Shaping a minibinder against a VanZ family protein

The target was a VanZ family protein from Bacillus coahuilensis: MKKMVWTTLPFLYMIAIWLMSSHPADAVVSDRILSGVVKDSLHIVEFALLYALFVMALRAHGHFTGRTNFVVAIVASLYGIVDEFHQSFVPSRSSSIIDVVKDVTGVFILYYFVDRQFFKRTSD

The starting design was a 65-residue minibinder: SEEMLAALAEKFEKLQKEKAEAFNYFVEDGDMSGDDIKFLKVVLDLFYFHKFLRYFQYLLQKASQ

This is the structural model for those sequences.
Amino acid sequence: MKKMVWTTLPFLYMIAIWLMSSHPADAVVSDRILSGVVKDSLHIVEFALLYALFVMALRAHGHFTGRTNFVVAIVASLYGIVDEFHQSFVPSRSSSIIDVVKDVTGVFILYYFVDRQFFKRTSD
Amino acid sequence: SEEMLAALAEKFEKLQKEKAEAFNYFVEDGDMSGDDIKFLKVVLDLFYFHKFLRYFQYLLQKASQ
């Protein structure tokens, strides 16, 4: 496994997220429902991807356990919260508790499937 | 619009090709278990879906101008 690549990717992605959130949104506000759905989907996928990258980093080092899986899900969720707070200071960008919920939901949906697949085969 | 759908279809096909190339890159030089390959697929699916959504967002913003 490409250990160093998998170790650095979550941190590079965190930087990319921060930079994307630091740029003002376009001045044009879209009223289309489809634009809203795409925005919501981006929130959900973005931090789920960050979580998945942390999982791959843990697996590359042999440290992927039920406990460390939960820890990185929390870390990715917390980063989403911090990123939403950061967005409240960026001109033309908004943040809300609903956006935080979307970020966290994306992470924990993926966490649920990962946890079930690897650690909880009979826990239902 | 038909033009937007054509652009999305073209981008989708391009991203699927890039995803396949990325998959081969990570598998080729690595000794990856079956579980690691499953995670690689999840990561690549999320990454390229995110890229697709950003392109879709760009097209929607452009269309609103």

The site was a largely helical, hydrophobic surface. The binder's second helix ran along it, from target M56 and V114, past W6, A52 and L49, to V38 and L34. At the charged end, binder D29 paired with target K2, and binder D36 with target R59. Every structure and binding outcome here was computed, not measured. Each step mutated the current lead, the best design up to that point.

Step 1 introduced D31E and V43R, and predicted association was strongly disfavored relative to the starting design. Binder V43 had rested against target W6 and A52, while loop residue D31 only grazed target M1. The variant could not be placed reliably. A long, charged arginine plausibly suited that nonpolar patch poorly.

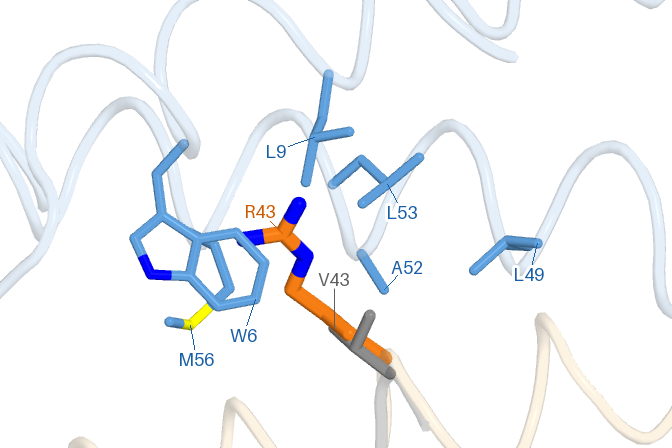
V43R is overlaid on the earlier pose near target W6 and A52, with the old side chain gray, the new one orange and target residues blue. Dashes in these pictures mark polar contacts in a single prediction; only those that persist from model to model count as bonds in the text.

Step 2 made L60V and Q61R, which roughly matched the current lead in predicted binding and were not kept. Binder L60 had covered target L34, S35 and V38, whereas the shorter valine only brushed S35. Position 61 stayed peripheral. New contacts from binder H50 and L53 may have offset the lost packing.

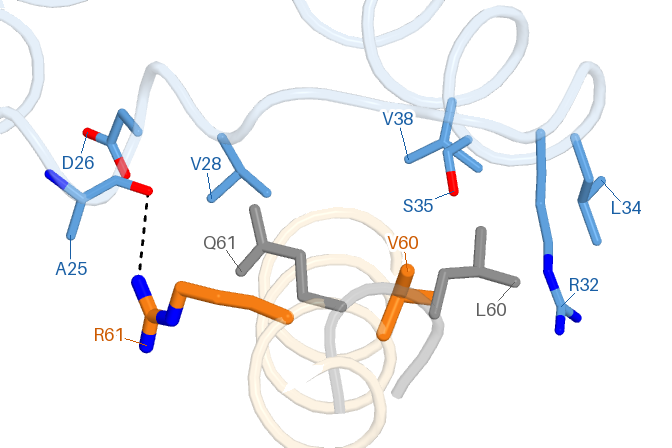
L60V and Q61R are shown with target A25, D26, L34, S35 and V38.

Step 3 combined F26Q, V43W and L60H, giving what was likely a far poorer binder. No dependable pose emerged. Binder F26 had lain against target K2, V5 and W6, so two hydrophobic contact residues, F26 and L60, turned polar just as position 43 became much bulkier. Any of these could have contributed.

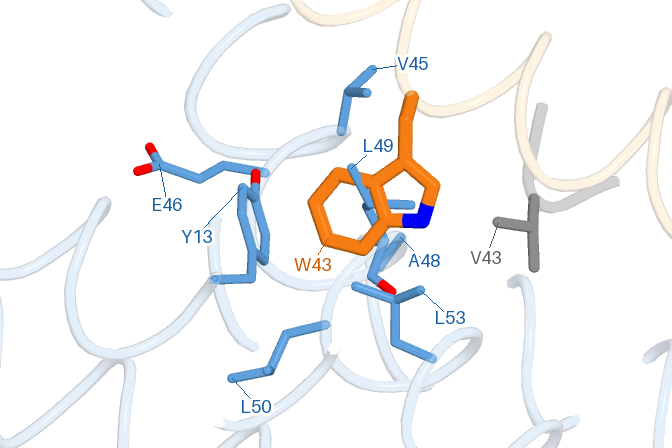
V43W is overlaid on the earlier pose near target Y13, V45, L49 and L53.

With G30W, L46Q and F47R in step 4, the binder was predicted to bind far less readily. Binder L46 and F47 had both contacted target L49, while G30 sat in the loop near target M1. The new arrangement was uncertain, but polar groups beside L49 or the loss of a flexible glycine could explain the decline.

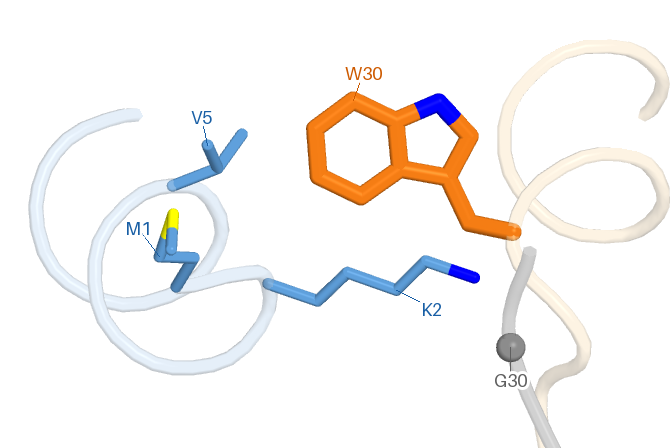
G30W is shown with target M1, K2 and V5.

Once step 5 put V43K, L53K and A63V in the sequence, expected affinity was much lower. Binder L53 had leaned on target S41 and L42, and A63 had no lasting contact. The variant had no trustworthy pose, perhaps because both lysines brought charge to positions used for nonpolar packing.

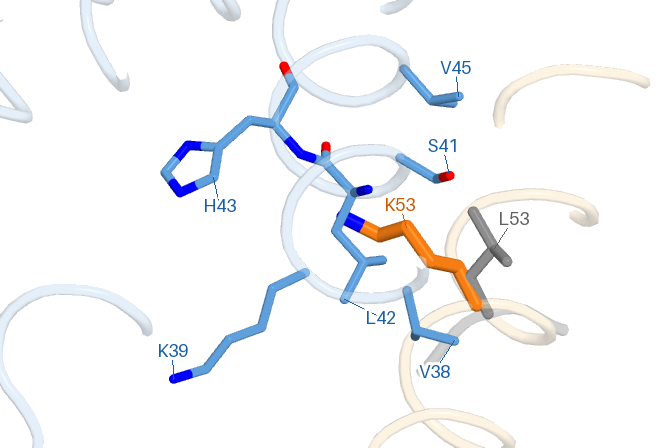
L53K is overlaid on the earlier pose near target V38, S41 and L42.

For D36N and L46V in step 6, modelled association was strongly disfavored. Binder N36 kept a hydrogen bond to target R59 but lost the salt bridge and the contact with M1. Binder V46 still reached target L49. Losing the charge pair was a plausible cause, although valine is also smaller than leucine and less suited to helices.

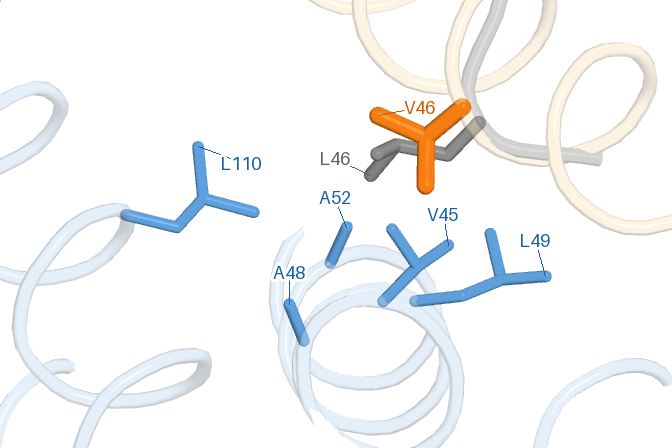
L46V is shown with target V45, A48 and L49.

Step 7 made D36E and L40H, which underperformed the current lead in predicted binding. Binder E36 preserved the salt bridge to target R59, and H40 kept target W6 while adding M56. However, binder V43 lost target A52, and binder H50 lost target L42, each finding another partner. The longer acid or the more polar histidine may have disturbed the fit.

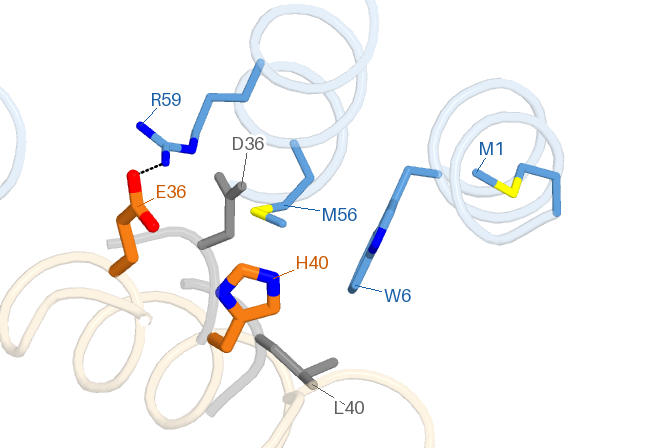
D36E and L40H are shown with target W6, M56 and R59.

Step 8 paired V27T with K38N, giving a likely better binder that became the current lead. Neither new residue held a steady contact, and binder K38 had only skimmed target Q117. Elsewhere, binder E28 gained a salt bridge to target K2, so the benefit may have been indirect.

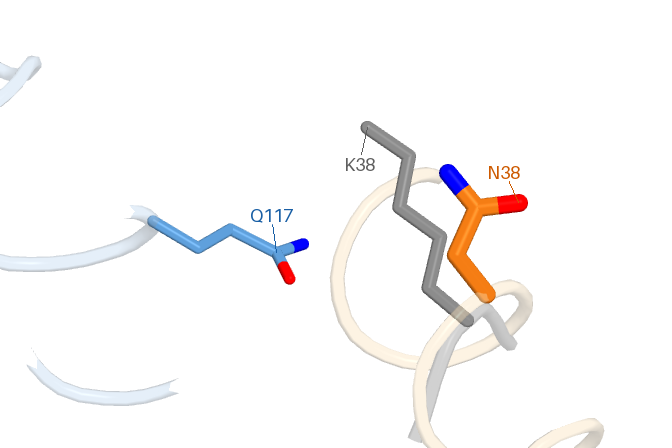
K38N is shown with target Q117.

With F39M and V42R in step 9, the binder was predicted to bind more readily, and both were carried forward. Flexible M39 kept the phenylalanine's contacts with target A52, V55, M56 and V114 and added F118. Binder V42 had scarcely reached target L110, but the longer arginine lay against F113 and hydrogen-bonded to Q117. Binder D35 also gained a backbone hydrogen bond with target Q117 and a salt bridge to R121. Together, the mutations apparently engaged this end of the target more fully.

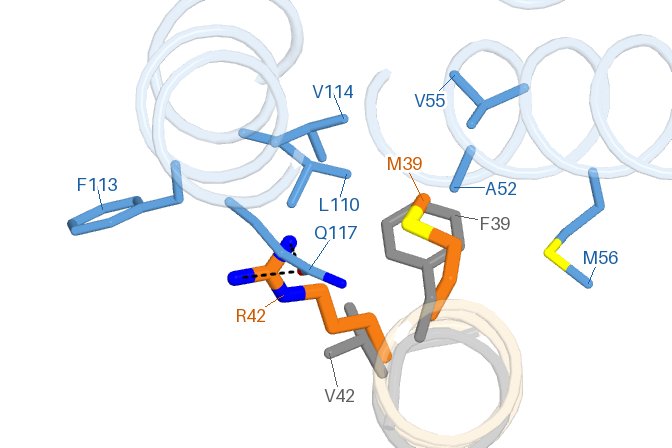
F39M and V42R are shown with target V55, M56, F113, V114 and Q117.

Once step 10 added Y25W and F56V, expected affinity was essentially unchanged, and the current lead stayed. Binder W25 retained the packing and backbone hydrogen bond with target K2 and also reached V5. Binder V56 kept target V38 but lost L34. A gain and a loss may have cancelled, or both may have mattered little.

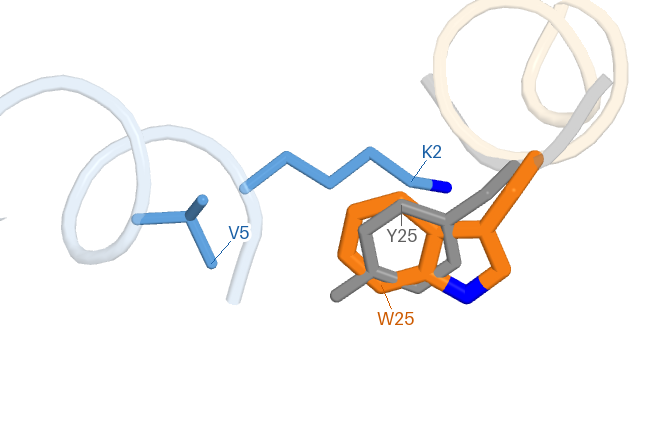
Y25W is shown with target K2 and V5.

For R42S and V43D in step 11, computed association was strongly disfavored, with no reliable placement. Serine was probably too short to replace the arginine's contacts with target F113 and Q117. Aspartate would have put a charge, costly to bury, against target W6 and A52.

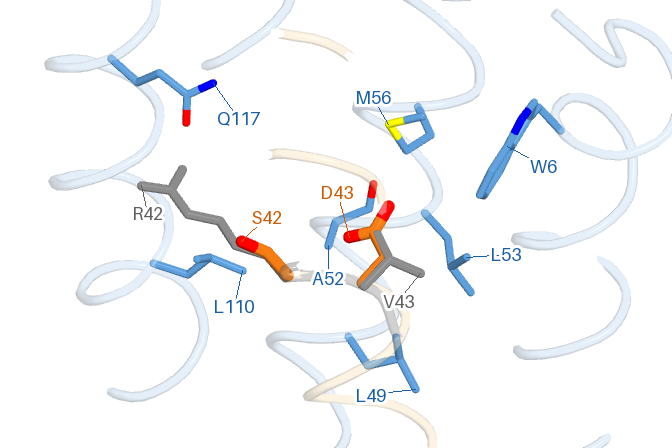
V43D and R42S are overlaid on the earlier pose near target W6, A52 and Q117.

Step 12 made A6K, Y25W and Q61H, which outperformed the current lead in predicted binding and were all kept. The larger ring of binder W25 again added target V5 to its K2 contacts. Binder K6 had no steady partner, and position 61 traded glancing contacts with target A25, D26 and V29 for one with V28. The tryptophan offered the most visible explanation, but its effect was not isolated.

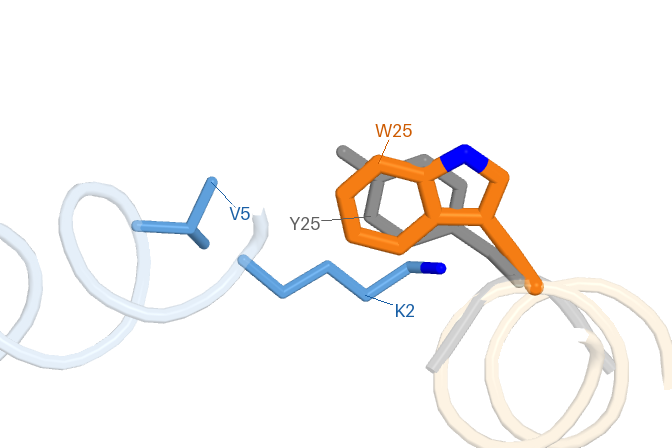
Y25W is shown beside target K2 and V5.

Step 13 paired D45N with K51L, giving what was likely a far poorer binder. The complex could not be modelled with confidence. Neither original residue had steadily touched the target, so the contacts did not explain the result.

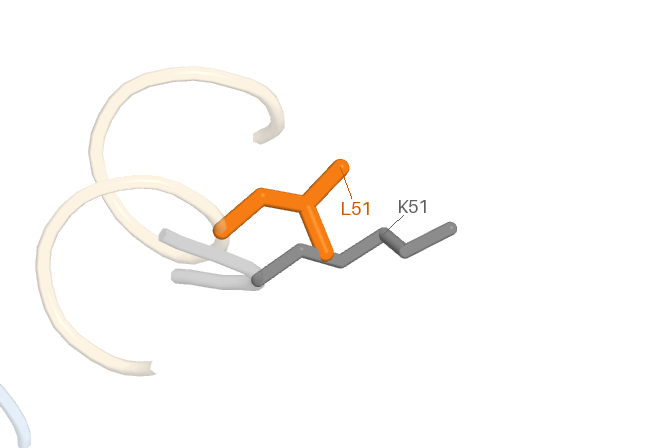
K51L is shown with no target residue close enough to draw.

With Q16E, D45N and F52Y in step 14, the binder was predicted to bind about as before, and none was kept. All three positions lacked steady target contacts before and after, though binder L60 lost target S35. Tolerance of D45N here pointed to K51L, or the combination, as the trouble in step 13.

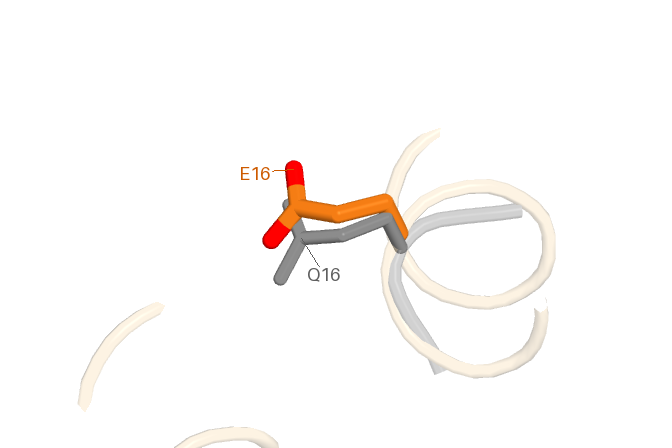
Q16E is shown with no target residue close enough to draw.

Once step 15 introduced F49L and F56V, expected affinity was about the same, leaving the current lead in place. Binder L49 still met target V45, while binder V56 again held target V38 and released L34. Smaller hydrophobic side chains seemed adequate at both positions.

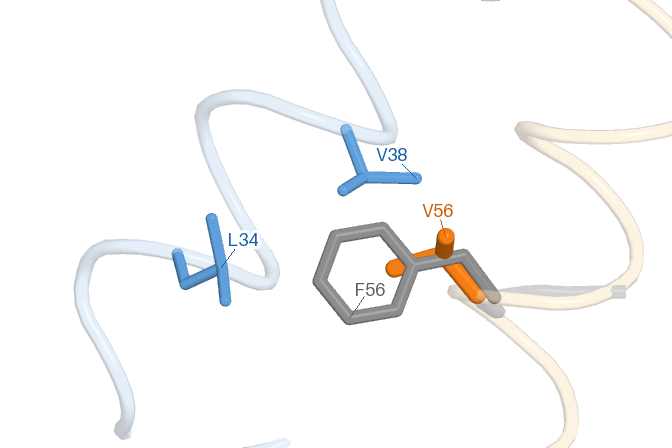
F56V is shown with target L34 and V38.

For F49L and Y55F in step 16, modelled association was on par with the current lead, which stayed. Leucine again stood in for phenylalanine against target V45, and binder position 55 had no steady contact with or without its hydroxyl. Binder L60 picked up target V38 to no evident benefit.

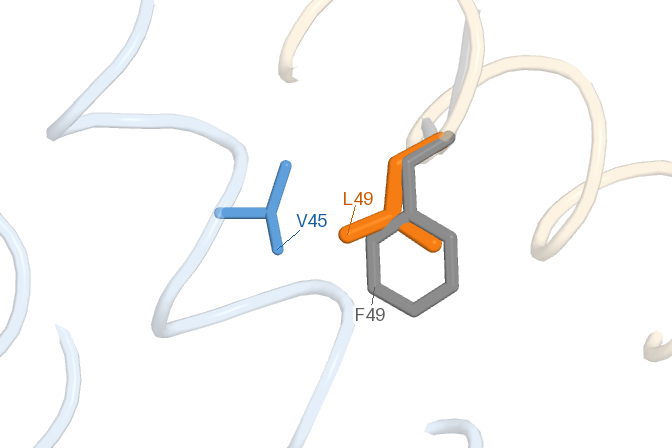
F49L is shown with target V45.

Step 17 made F52Y and F56V, which roughly matched the current lead in predicted binding and were set aside. Binder Y52 remained outside the interface, while V56 lost target L34 and only grazed V38. This again suggested that the ring at position 56 contributed little.

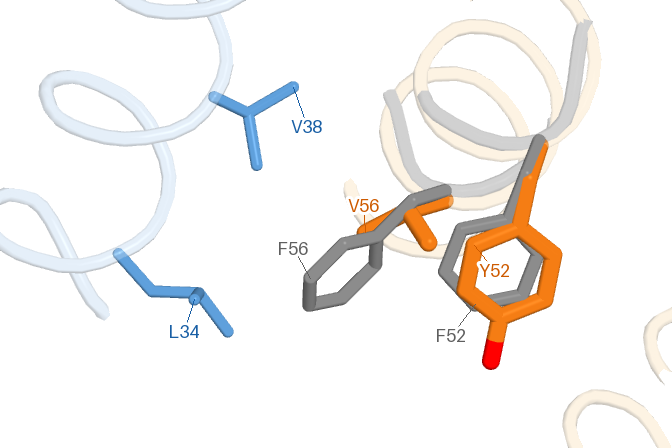
F56V and F52Y are shown with target L34 and V38.

Step 18 combined H50K and H61M, giving a binder likely on par with the current lead, which was retained. Binder H50 had touched target M20, L42, V45 and E46. Lysine kept only E46 but hydrogen-bonded to Y13, and binder M61 settled against target A27. These gains may have balanced the losses, which included binder R42's contact with target F113 and binder R54's with target M20.

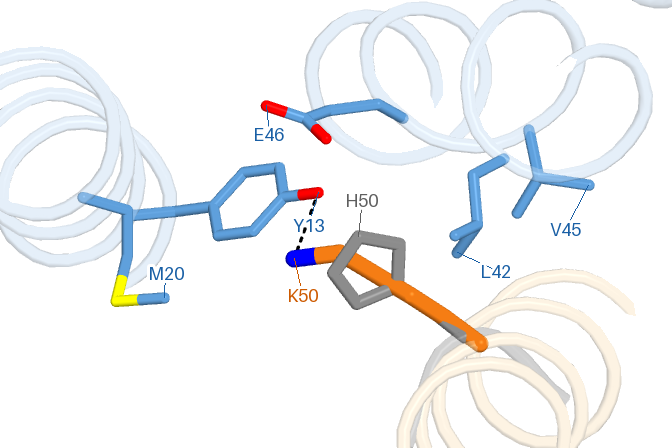
H50K is shown with target Y13, M20, L42, V45 and E46.

With V43I and H50F in step 19, the binder was predicted to bind much as before, and neither was adopted. Binder I43 kept target W6 and A52 and added L53 and M56, while binder F50 reproduced the histidine's contacts. Position 43 apparently accepted a slightly larger aliphatic group, and position 50 did not seem to need a polar ring.

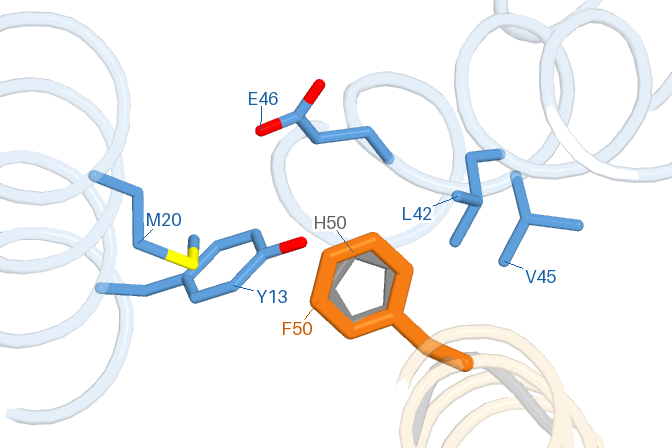
H50F is shown with target Y13, M20, L42, V45 and E46.

The best design overall came from step 12. It carried A6K, Y25W, V27T, K38N, F39M, V42R and Q61H, and was predicted to bind far better than the start, with a confidently modelled interface.

Its sequence was: SEEMLKALAEKFEKLQKEKAEAFNWFTEDGDMSGDDINMLKRVLDLFYFHKFLRYFQYLLHKASQ

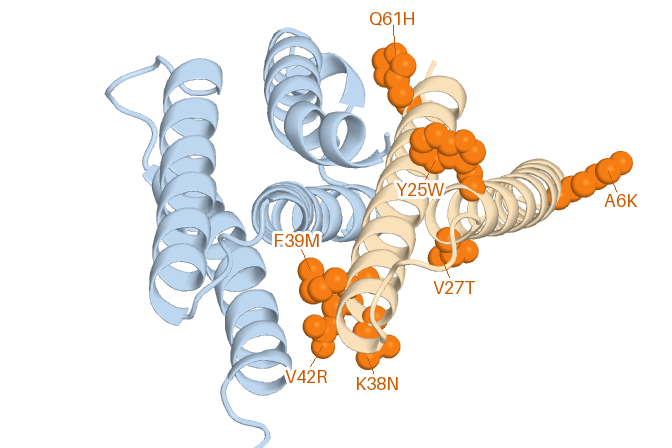
The final complex is shown with the target pale blue, the binder pale orange and side chains that differ from the start as orange spheres.

Against this target, the predictions favored a hydrophobic helical face with polar partners at one end. Binder M39, L40, V43, L46 and F47 formed its center, covering target W6, L49, A52 and M56. Valine or isoleucine suited position 43. Binder F26 and a large aromatic residue at 25 covered target V5 and its neighbors. The favored design placed acids at 28 and 29 for target K2, at 35 for R121 and at 36 for R59, with arginine at 42 reaching target F113 and Q117. Farther along, binder positions 49, 56 and 60 tolerated smaller hydrophobic residues, and 50 accepted histidine, lysine or phenylalanine.

The predictions disfavored designs with charge or tryptophan at binder position 43, polar replacements at 26, 40, 46, 47 or 53, a neutral residue at 36 alongside a shortened 46, or leucine at 51. Because every mutation arrived with others, these remained inferences from combinations.